# Design review: a minibinder for the Mut7-C RNAse domain-containing protein

The target is the Mut7-C RNAse domain-containing protein from Chloroflexota.

Target sequence: MSDVSFLVDAMLGTLAKWLRILGYDTVYDARLDDDALVRLAMSEGRLLLTRDRGLAARRGPACLLIEETGLRRQLAQVLQFVGGKPQATFTRCPRCNSPLTPIDKEQARGRVPPFTFQTQNEFHLCPRCARFYWSGTHRAAMEKWLRDI

Starting binder sequence: QLNLNGKERARHRWFAKMLAENLKWFIEQMRKAREAREARKAKATSKEDEAQFKQEEEEEAEDVEIFFLDQREMLREFLAQ

Computed backbone of the complex, before any changes:
Amino acid sequence: MSDVSFLVDAMLGTLAKWLRILGYDTVYDARLDDDALVRLAMSEGRLLLTRDRGLAARRGPACLLIEETGLRRQLAQVLQFVGGKPQATFTRCPRCNSPLTPIDKEQARGRVPPFTFQTQNEFHLCPRCARFYWSGTHRAAMEKWLRDI
Amino acid sequence: QLNLNGKERARHRWFAKMLAENLKWFIEQMRKAREAREARKAKATSKEDEAQFKQEEEEEAEDVEIFFLDQREMLREFLAQ
């Protein structure tokens, strides 16, 4: 059920980043025009997310028109549509969409907030961005924040 | 205003100090990143560089949101004990 992947229109960059935080493979590239978006969505089998009614009406790709205006409601709309729930937070880089790599805790020393380092045992690294992530305290908060699914 | 005995007050002060250490660390990381970006901007001459700097500033705003979401959850879990 976690094999749903997304392609996100330029207007929805924040939504794209949060879908990645929730573990979904989500492509976002603000430089793609509408024809490129349609081609990429079809060739990679991605659900196209857009606020543009004209783009949503194009034949070819599976598409969801995002009508909600707040991030929380937009996420809820997407998750309800695909029948998904947040499952594995921080398994994808919110910046570049790369899968995150688990790392030894000592590799995170000095690279994460110090109290976070003291209290968390599970850390991940984006090999492309060199950014560090941890999932322990975030998962429960995000599930509560999204509870209305 | 909490009605706590002395052990509970000490525990709450310790936790507040720990969150403050996270915040100080985060602010310092942002300061370093901004200084490095300003140095790069002083040498930059292209539209591609300007677009990169704007993207980095937007990413910084997202980092702030994620940081405070995490801090708020740590506080919530502490208070639920």

All structures and binding outcomes here are computed, not measured.

## The two binder helices

In terms of binding the target, N22S/E73M is predicted to make the binder superior to the starting design. On helix 1, serine keeps asparagine's hydrogen bond to the backbone of target F115 but gives up contact with target P113 and T116. On helix 2, glutamate lay against target T137 and A141, whereas the uncharged methionine meets target R139 and A140. The binder also repositions, and neither change can be credited alone. This mutant becomes the running best.

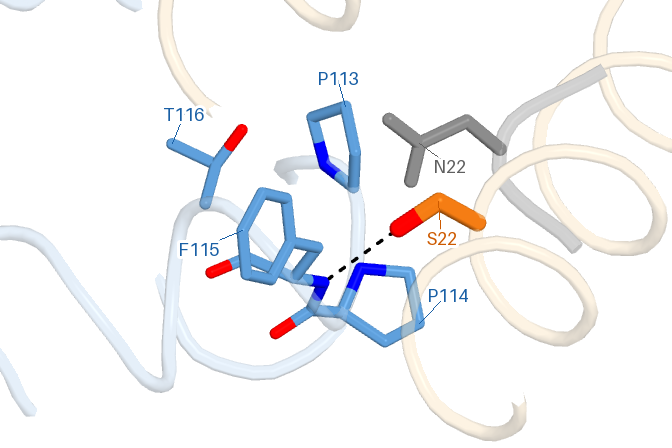
N22S beside target P113, P114, F115 and T116, with the old side chain gray, the new one orange and target residues blue. In every panel, a dashed line is a polar contact in that particular model; the text counts only contacts that most of the models share.

With E62Q/E77D applied, predicted binding is reduced, and the mutant is set aside. Binder E62 formed salt bridges with target K17 and R95 and a hydrogen bond to target W145; neutral glutamine only grazes the first two. The shorter D77 loses a salt bridge to target R139. Lost charge pairing is the likely cost.

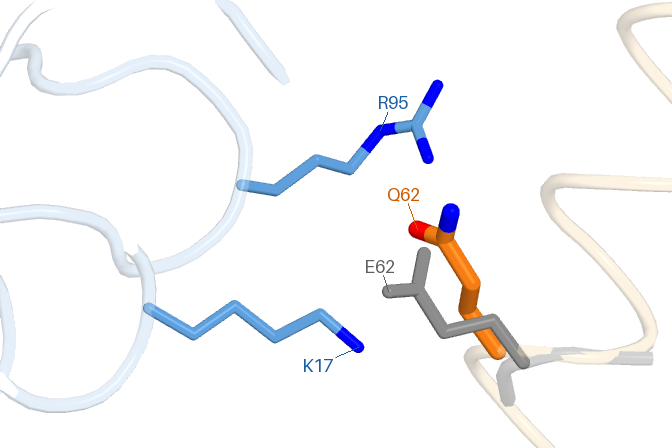
E62Q near target K17 and R95, with the old binder overlaid on the new pose.

E59S/F67V renders the modelled binder far less sticky toward the target and is dropped. Binder E59 paired with target R95, and binder F67 rested on target P113. Smaller side chains plausibly weaken both contacts, but the mutant cannot be placed reliably enough to check.

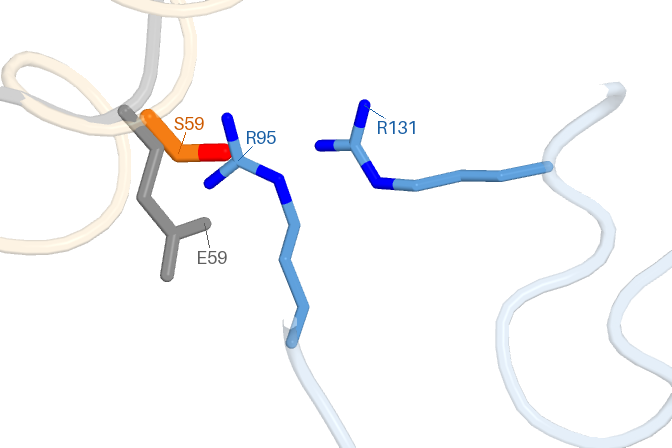
E59S overlaid on the earlier pose, near target R95 and R131.

According to the structural model, M18T/M73R leaves binding essentially unaffected. Threonine retains the contact with target F115 but not Q118. Arginine replaces methionine's packing with a positive charge close to target R139. Gains elsewhere, including a salt bridge from binder E59 to target R131, may compensate. The running best stays as it is.

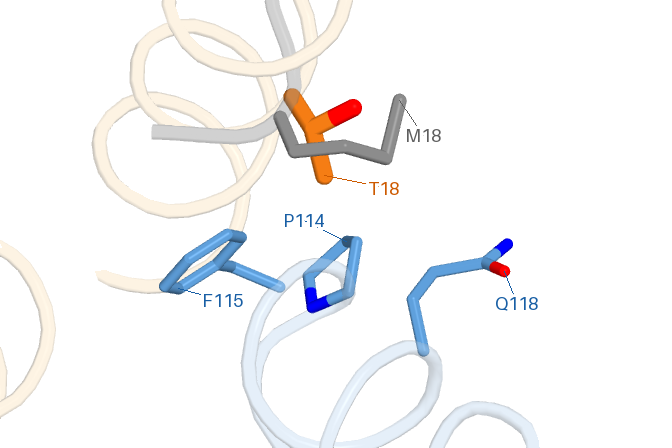
M18T beside target P114, F115 and Q118.

With L69I, affinity for the target is expected to increase. Leucine lay against target A140 and K144; isoleucine keeps both and adds target E143. Branching closer to the backbone presumably fits this stretch of target helix better. Binder W25 also gains packing against target G110. The change is carried forward.

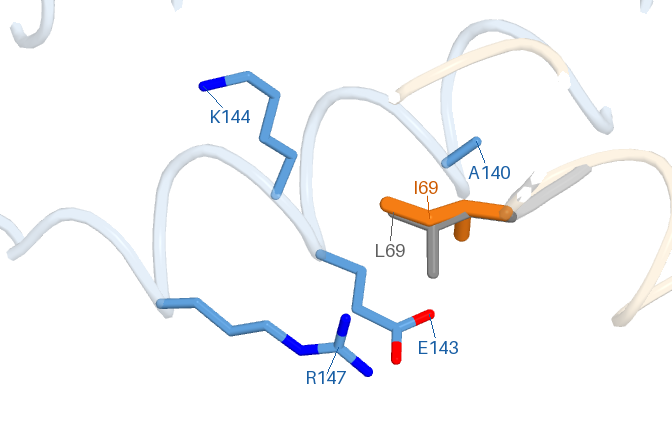
L69I beside target A140, E143, K144 and R147.

## The target's arginines and its G110 to F115 stretch

When E59K/D63S is introduced into the running best, computed binding declines sharply. Both binder acids paired with target R95, and D63 also with target R131. Reversing one charge and removing the other probably leaves these arginines poorly matched. No dependable bound arrangement emerges, and the mutant is discarded.

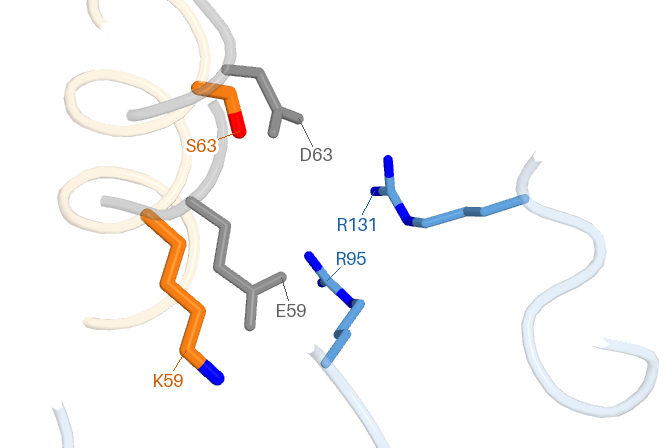
E59K/D63S near target R95 and R131.

W25V/L75W is predicted to make the binder far inferior to the running best. Binder W25 spread across target G110 to P114 and hydrogen-bonded to the backbone of target G110, which a valine side chain cannot do. Binder L75 only brushed target F115, and tryptophan may be too bulky there. The mutant's placement is uncertain, and neither change is kept.

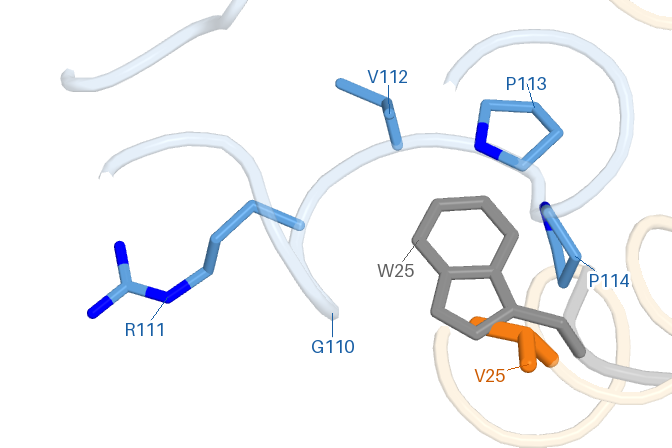
W25V overlaid on the earlier pose, beside target G110 to P114.

With F15V/L75A applied, predicted binding is enhanced. Valine still touches target F115, as phenylalanine did, and alanine now sits against that ring where leucine scarcely met it. Binder Q71 gains packing with target P113 and F115. The smaller side chains may let the helices settle more closely around the ring. Both changes join the running best.

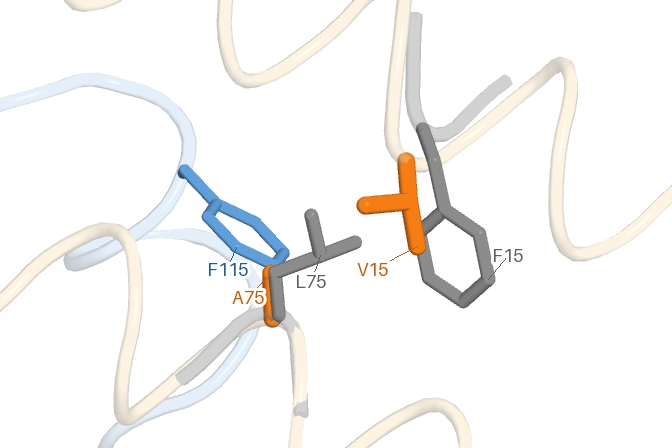
F15V/L75A around target F115.

## The target helices bearing Q118 and A140

W14Y/I66G leaves the modelled binder much less sticky and is dropped. Tryptophan covered target F115 and Q118, while tyrosine only skims the latter. Glycine gives up isoleucine's contact with target A141 and may also destabilize helix 2. Nearby, binder E62 loses its hold on target K144 and W145.

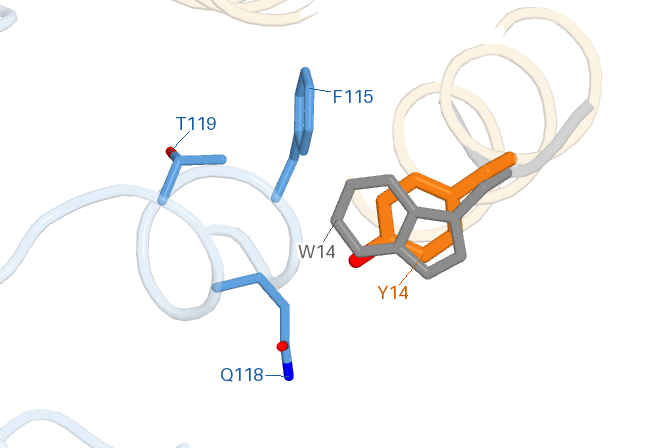
W14Y beside target F115, Q118 and T119.

According to the model, I69D/M74W greatly decreases binding. Aspartate loses the packing that isoleucine made with target A140, E143 and K144, suggesting that a short, charged side chain suits this patch poorly. At binder position 74, tryptophan keeps target F115 and Q120 but trades target T116 and T119 for G136 and T137. Neither change is retained.

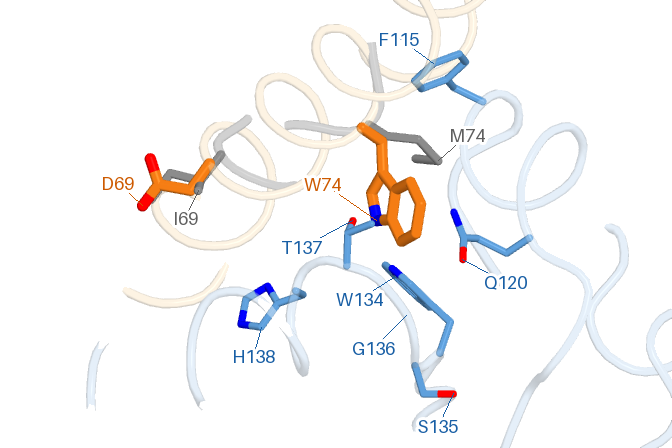
I69D/M74W with target F115, Q120 and W134 to H138.

With M74I alone, affinity is expected to decrease, so methionine stays. Isoleucine still meets target F115, T116 and T119 but no longer Q120, and binder Q71 comes away from target P113. Methionine's longer, more flexible chain seems to fit this site better.

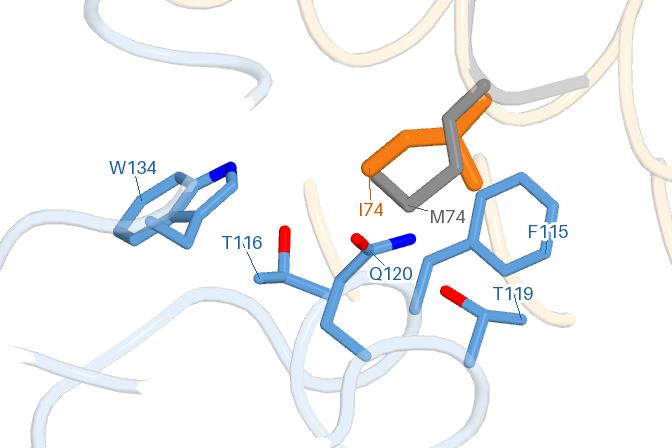
M74I among target F115, T116, T119, Q120 and W134.

When M18I/Q71W is introduced, computed binding declines steeply, and the mutant is rejected. Isoleucine keeps methionine's contacts with target P114 and F115 but loses Q118. Glutamine lay against target P113 and F115 and hydrogen-bonded to target T116; tryptophan finds no lasting partner. Since an earlier mutant tolerated threonine at binder position 18, Q71W is the likelier cause, though it is not tested alone.

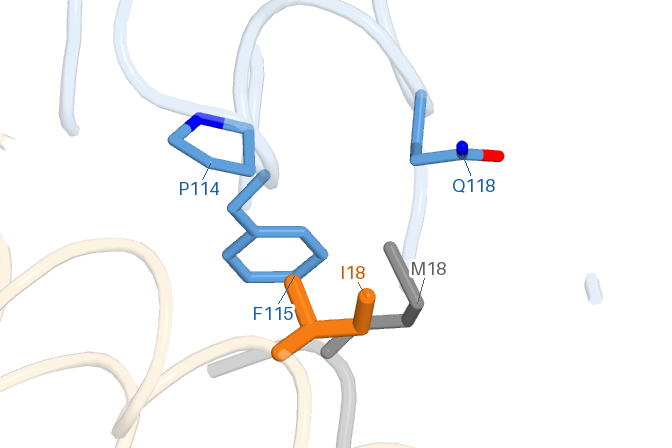
M18I beside target P114, F115 and Q118.

For target binding, W25V/E77Q is predicted to be inferior to the running best and is not kept. Valine loses tryptophan's whole footprint on target G110 to P114, and the binder moves. Binder position 77 remains marginal, grazing target R139 before and target T119, Q120 and T137 afterward. The missing indole ring is therefore the more plausible explanation.

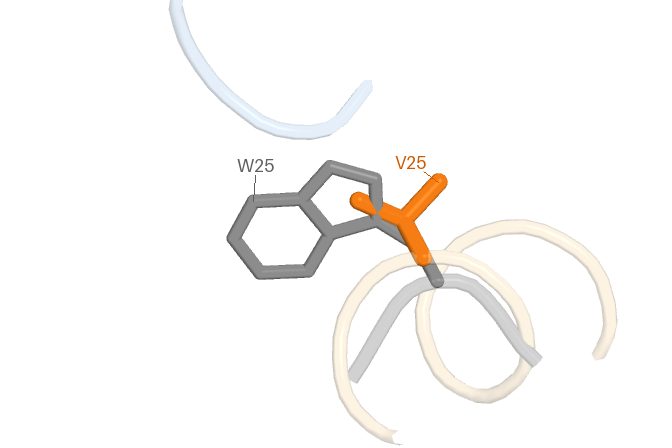
W25V with the old binder overlaid on the new pose and no target residue close enough to draw.

With L19D/M73Q applied, predicted binding is greatly reduced. Leucine lay against target F115, and methionine against target R139 and A140; their replacements hardly reach target F115 and A140, respectively. A carboxylate beside a hydrophobic ring is probably the larger problem, since an earlier mutant tolerated arginine at binder position 73. The running best is unchanged.

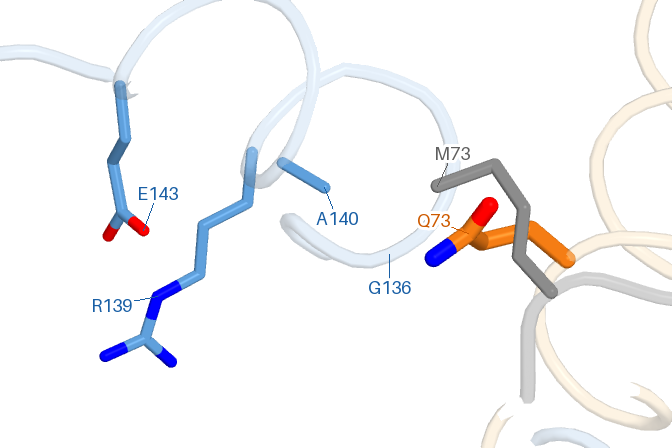
M73Q near target G136, R139, A140 and E143.

## Around target W134, P114 and K144

E65T/D70L renders the binder far less sticky in the model and is discarded. Threonine loses glutamate's salt bridge to target K144. Leucine cannot make aspartate's hydrogen bond to target W134 and instead lies against target W18, F90 and W134 as the binder shifts. The added hydrophobic contact apparently fails to repay the lost polar pairings.

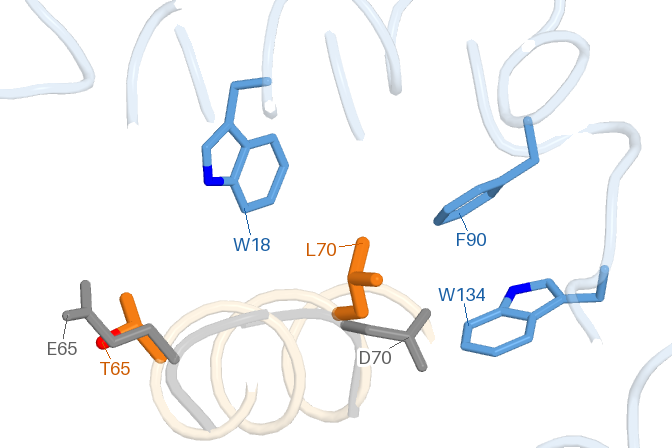
E65T/D70L with target W18, F90 and W134, the old binder overlaid on the new pose.

According to the model, V15Y/E21L decreases binding, and the mutant is set aside. Binder position 15 touches target F115 both before and after, as binder position 21 does target P114. The contacts do not explain the decline.

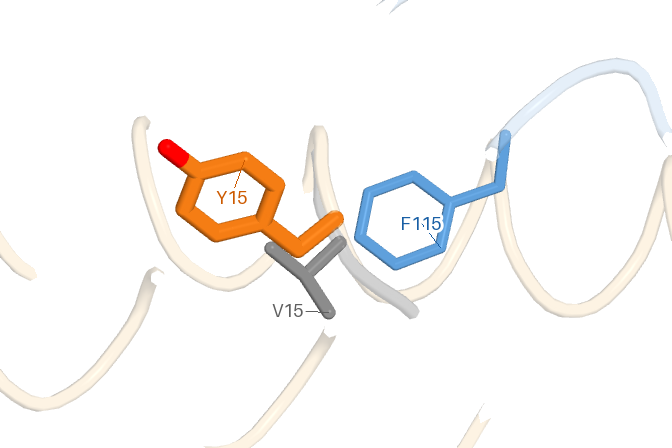
V15Y beside target F115.

With E21A/K24A, affinity is expected to stay about where it is. Alanine meets target P114 just as glutamate did, and binder position 24 has no lasting target contact in either form. Neither charge appears essential, but the mutant does not replace the running best.

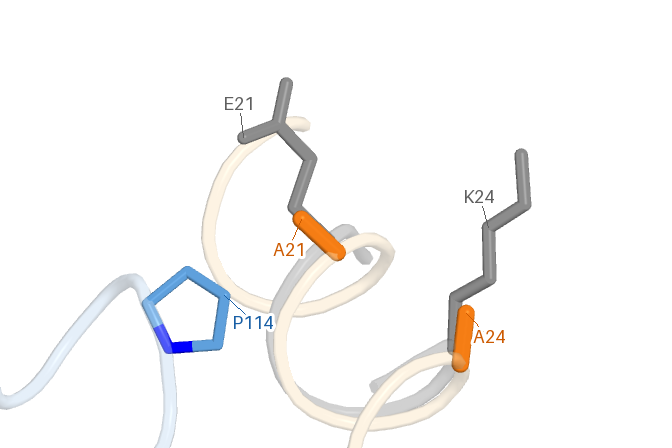
E21A/K24A with target P114.

When E65Y/I66L is introduced, computed binding declines. Tyrosine loses glutamate's packing and salt bridge with target K144, while leucine meets target H138 where isoleucine met target A141. Binder E62 also loses its hydrogen bond to target W145, suggesting a looser fit along this target helix. Both changes are dropped.

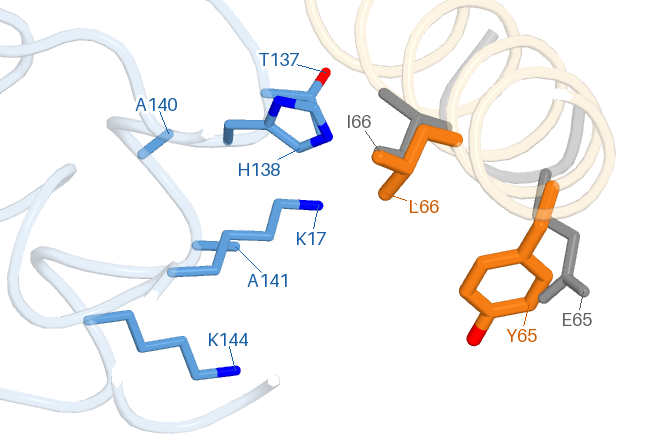
E65Y/I66L near target K17, H138, A141 and K144.

M18L/E62V is predicted to make the binder far inferior to the running best and is rejected. Leucine keeps target F115 and Q118 but loses P114. Valine touches only target K144, forfeiting glutamate's salt bridges to target K17 and R95 and its hydrogen bond to target W145. Together with the E62Q mutant, this points to the acid's importance, although neither isolates it.

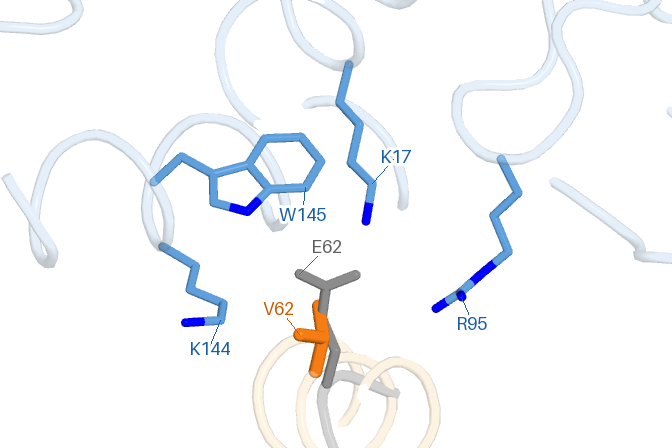
E62V near target K17, R95, K144 and W145.

## The whole interface

The best design overall carries F15V/N22S/L69I/E73M/L75A. It is predicted to bind far better than the start, and its interface is modelled with confidence.

Final binder sequence: QLNLNGKERARHRWVAKMLAESLKWFIEQMRKAREAREARKAKATSKEDEAQFKQEEEEEAEDVEIFFIDQRMMAREFLAQ

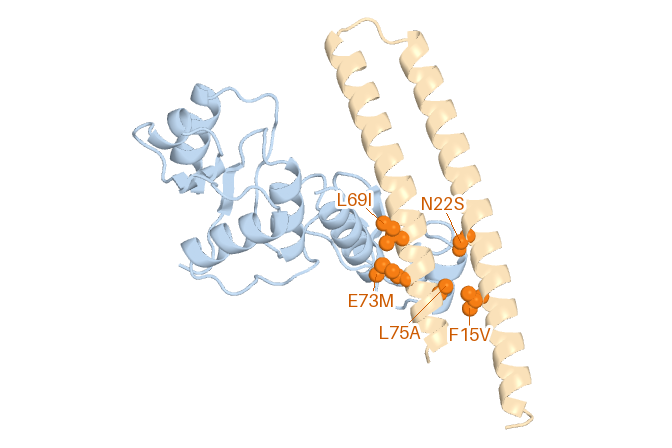
The final complex, with the target pale blue, the binder pale orange and side chains that differ from the start as orange spheres.

The predictions favor a close, mostly hydrophobic enclosure for target F115, built from binder W14, V15, M18, L19, M74 and A75. Small side chains at binder positions 15 and 75 do well together, and methionine outperforms isoleucine at 74. Binder S22 and Q71 add hydrogen bonds to the target's F115 backbone and T116, while binder W25 lays a broad aromatic surface across target G110 to P114.

Along helix 2, the predictions favor acids at binder positions 59, 62, 63 and 65, facing target K17, R95, R131 and K144, with binder D70 hydrogen-bonding to target W134. Binder I66, I69 and M73 supply nonpolar packing on the target helix around A140. Isoleucine at 69 is the only gain traced to a single change.

Most of the cautions rest on paired changes. The predictions disfavor removing or reversing those acids, shrinking binder W25, putting aspartate at binder positions 19 or 69, glycine at 66, or tryptophan at 71 or 75. Binder positions 21 and 24 look more forgiving, as both accept alanine with little predicted effect.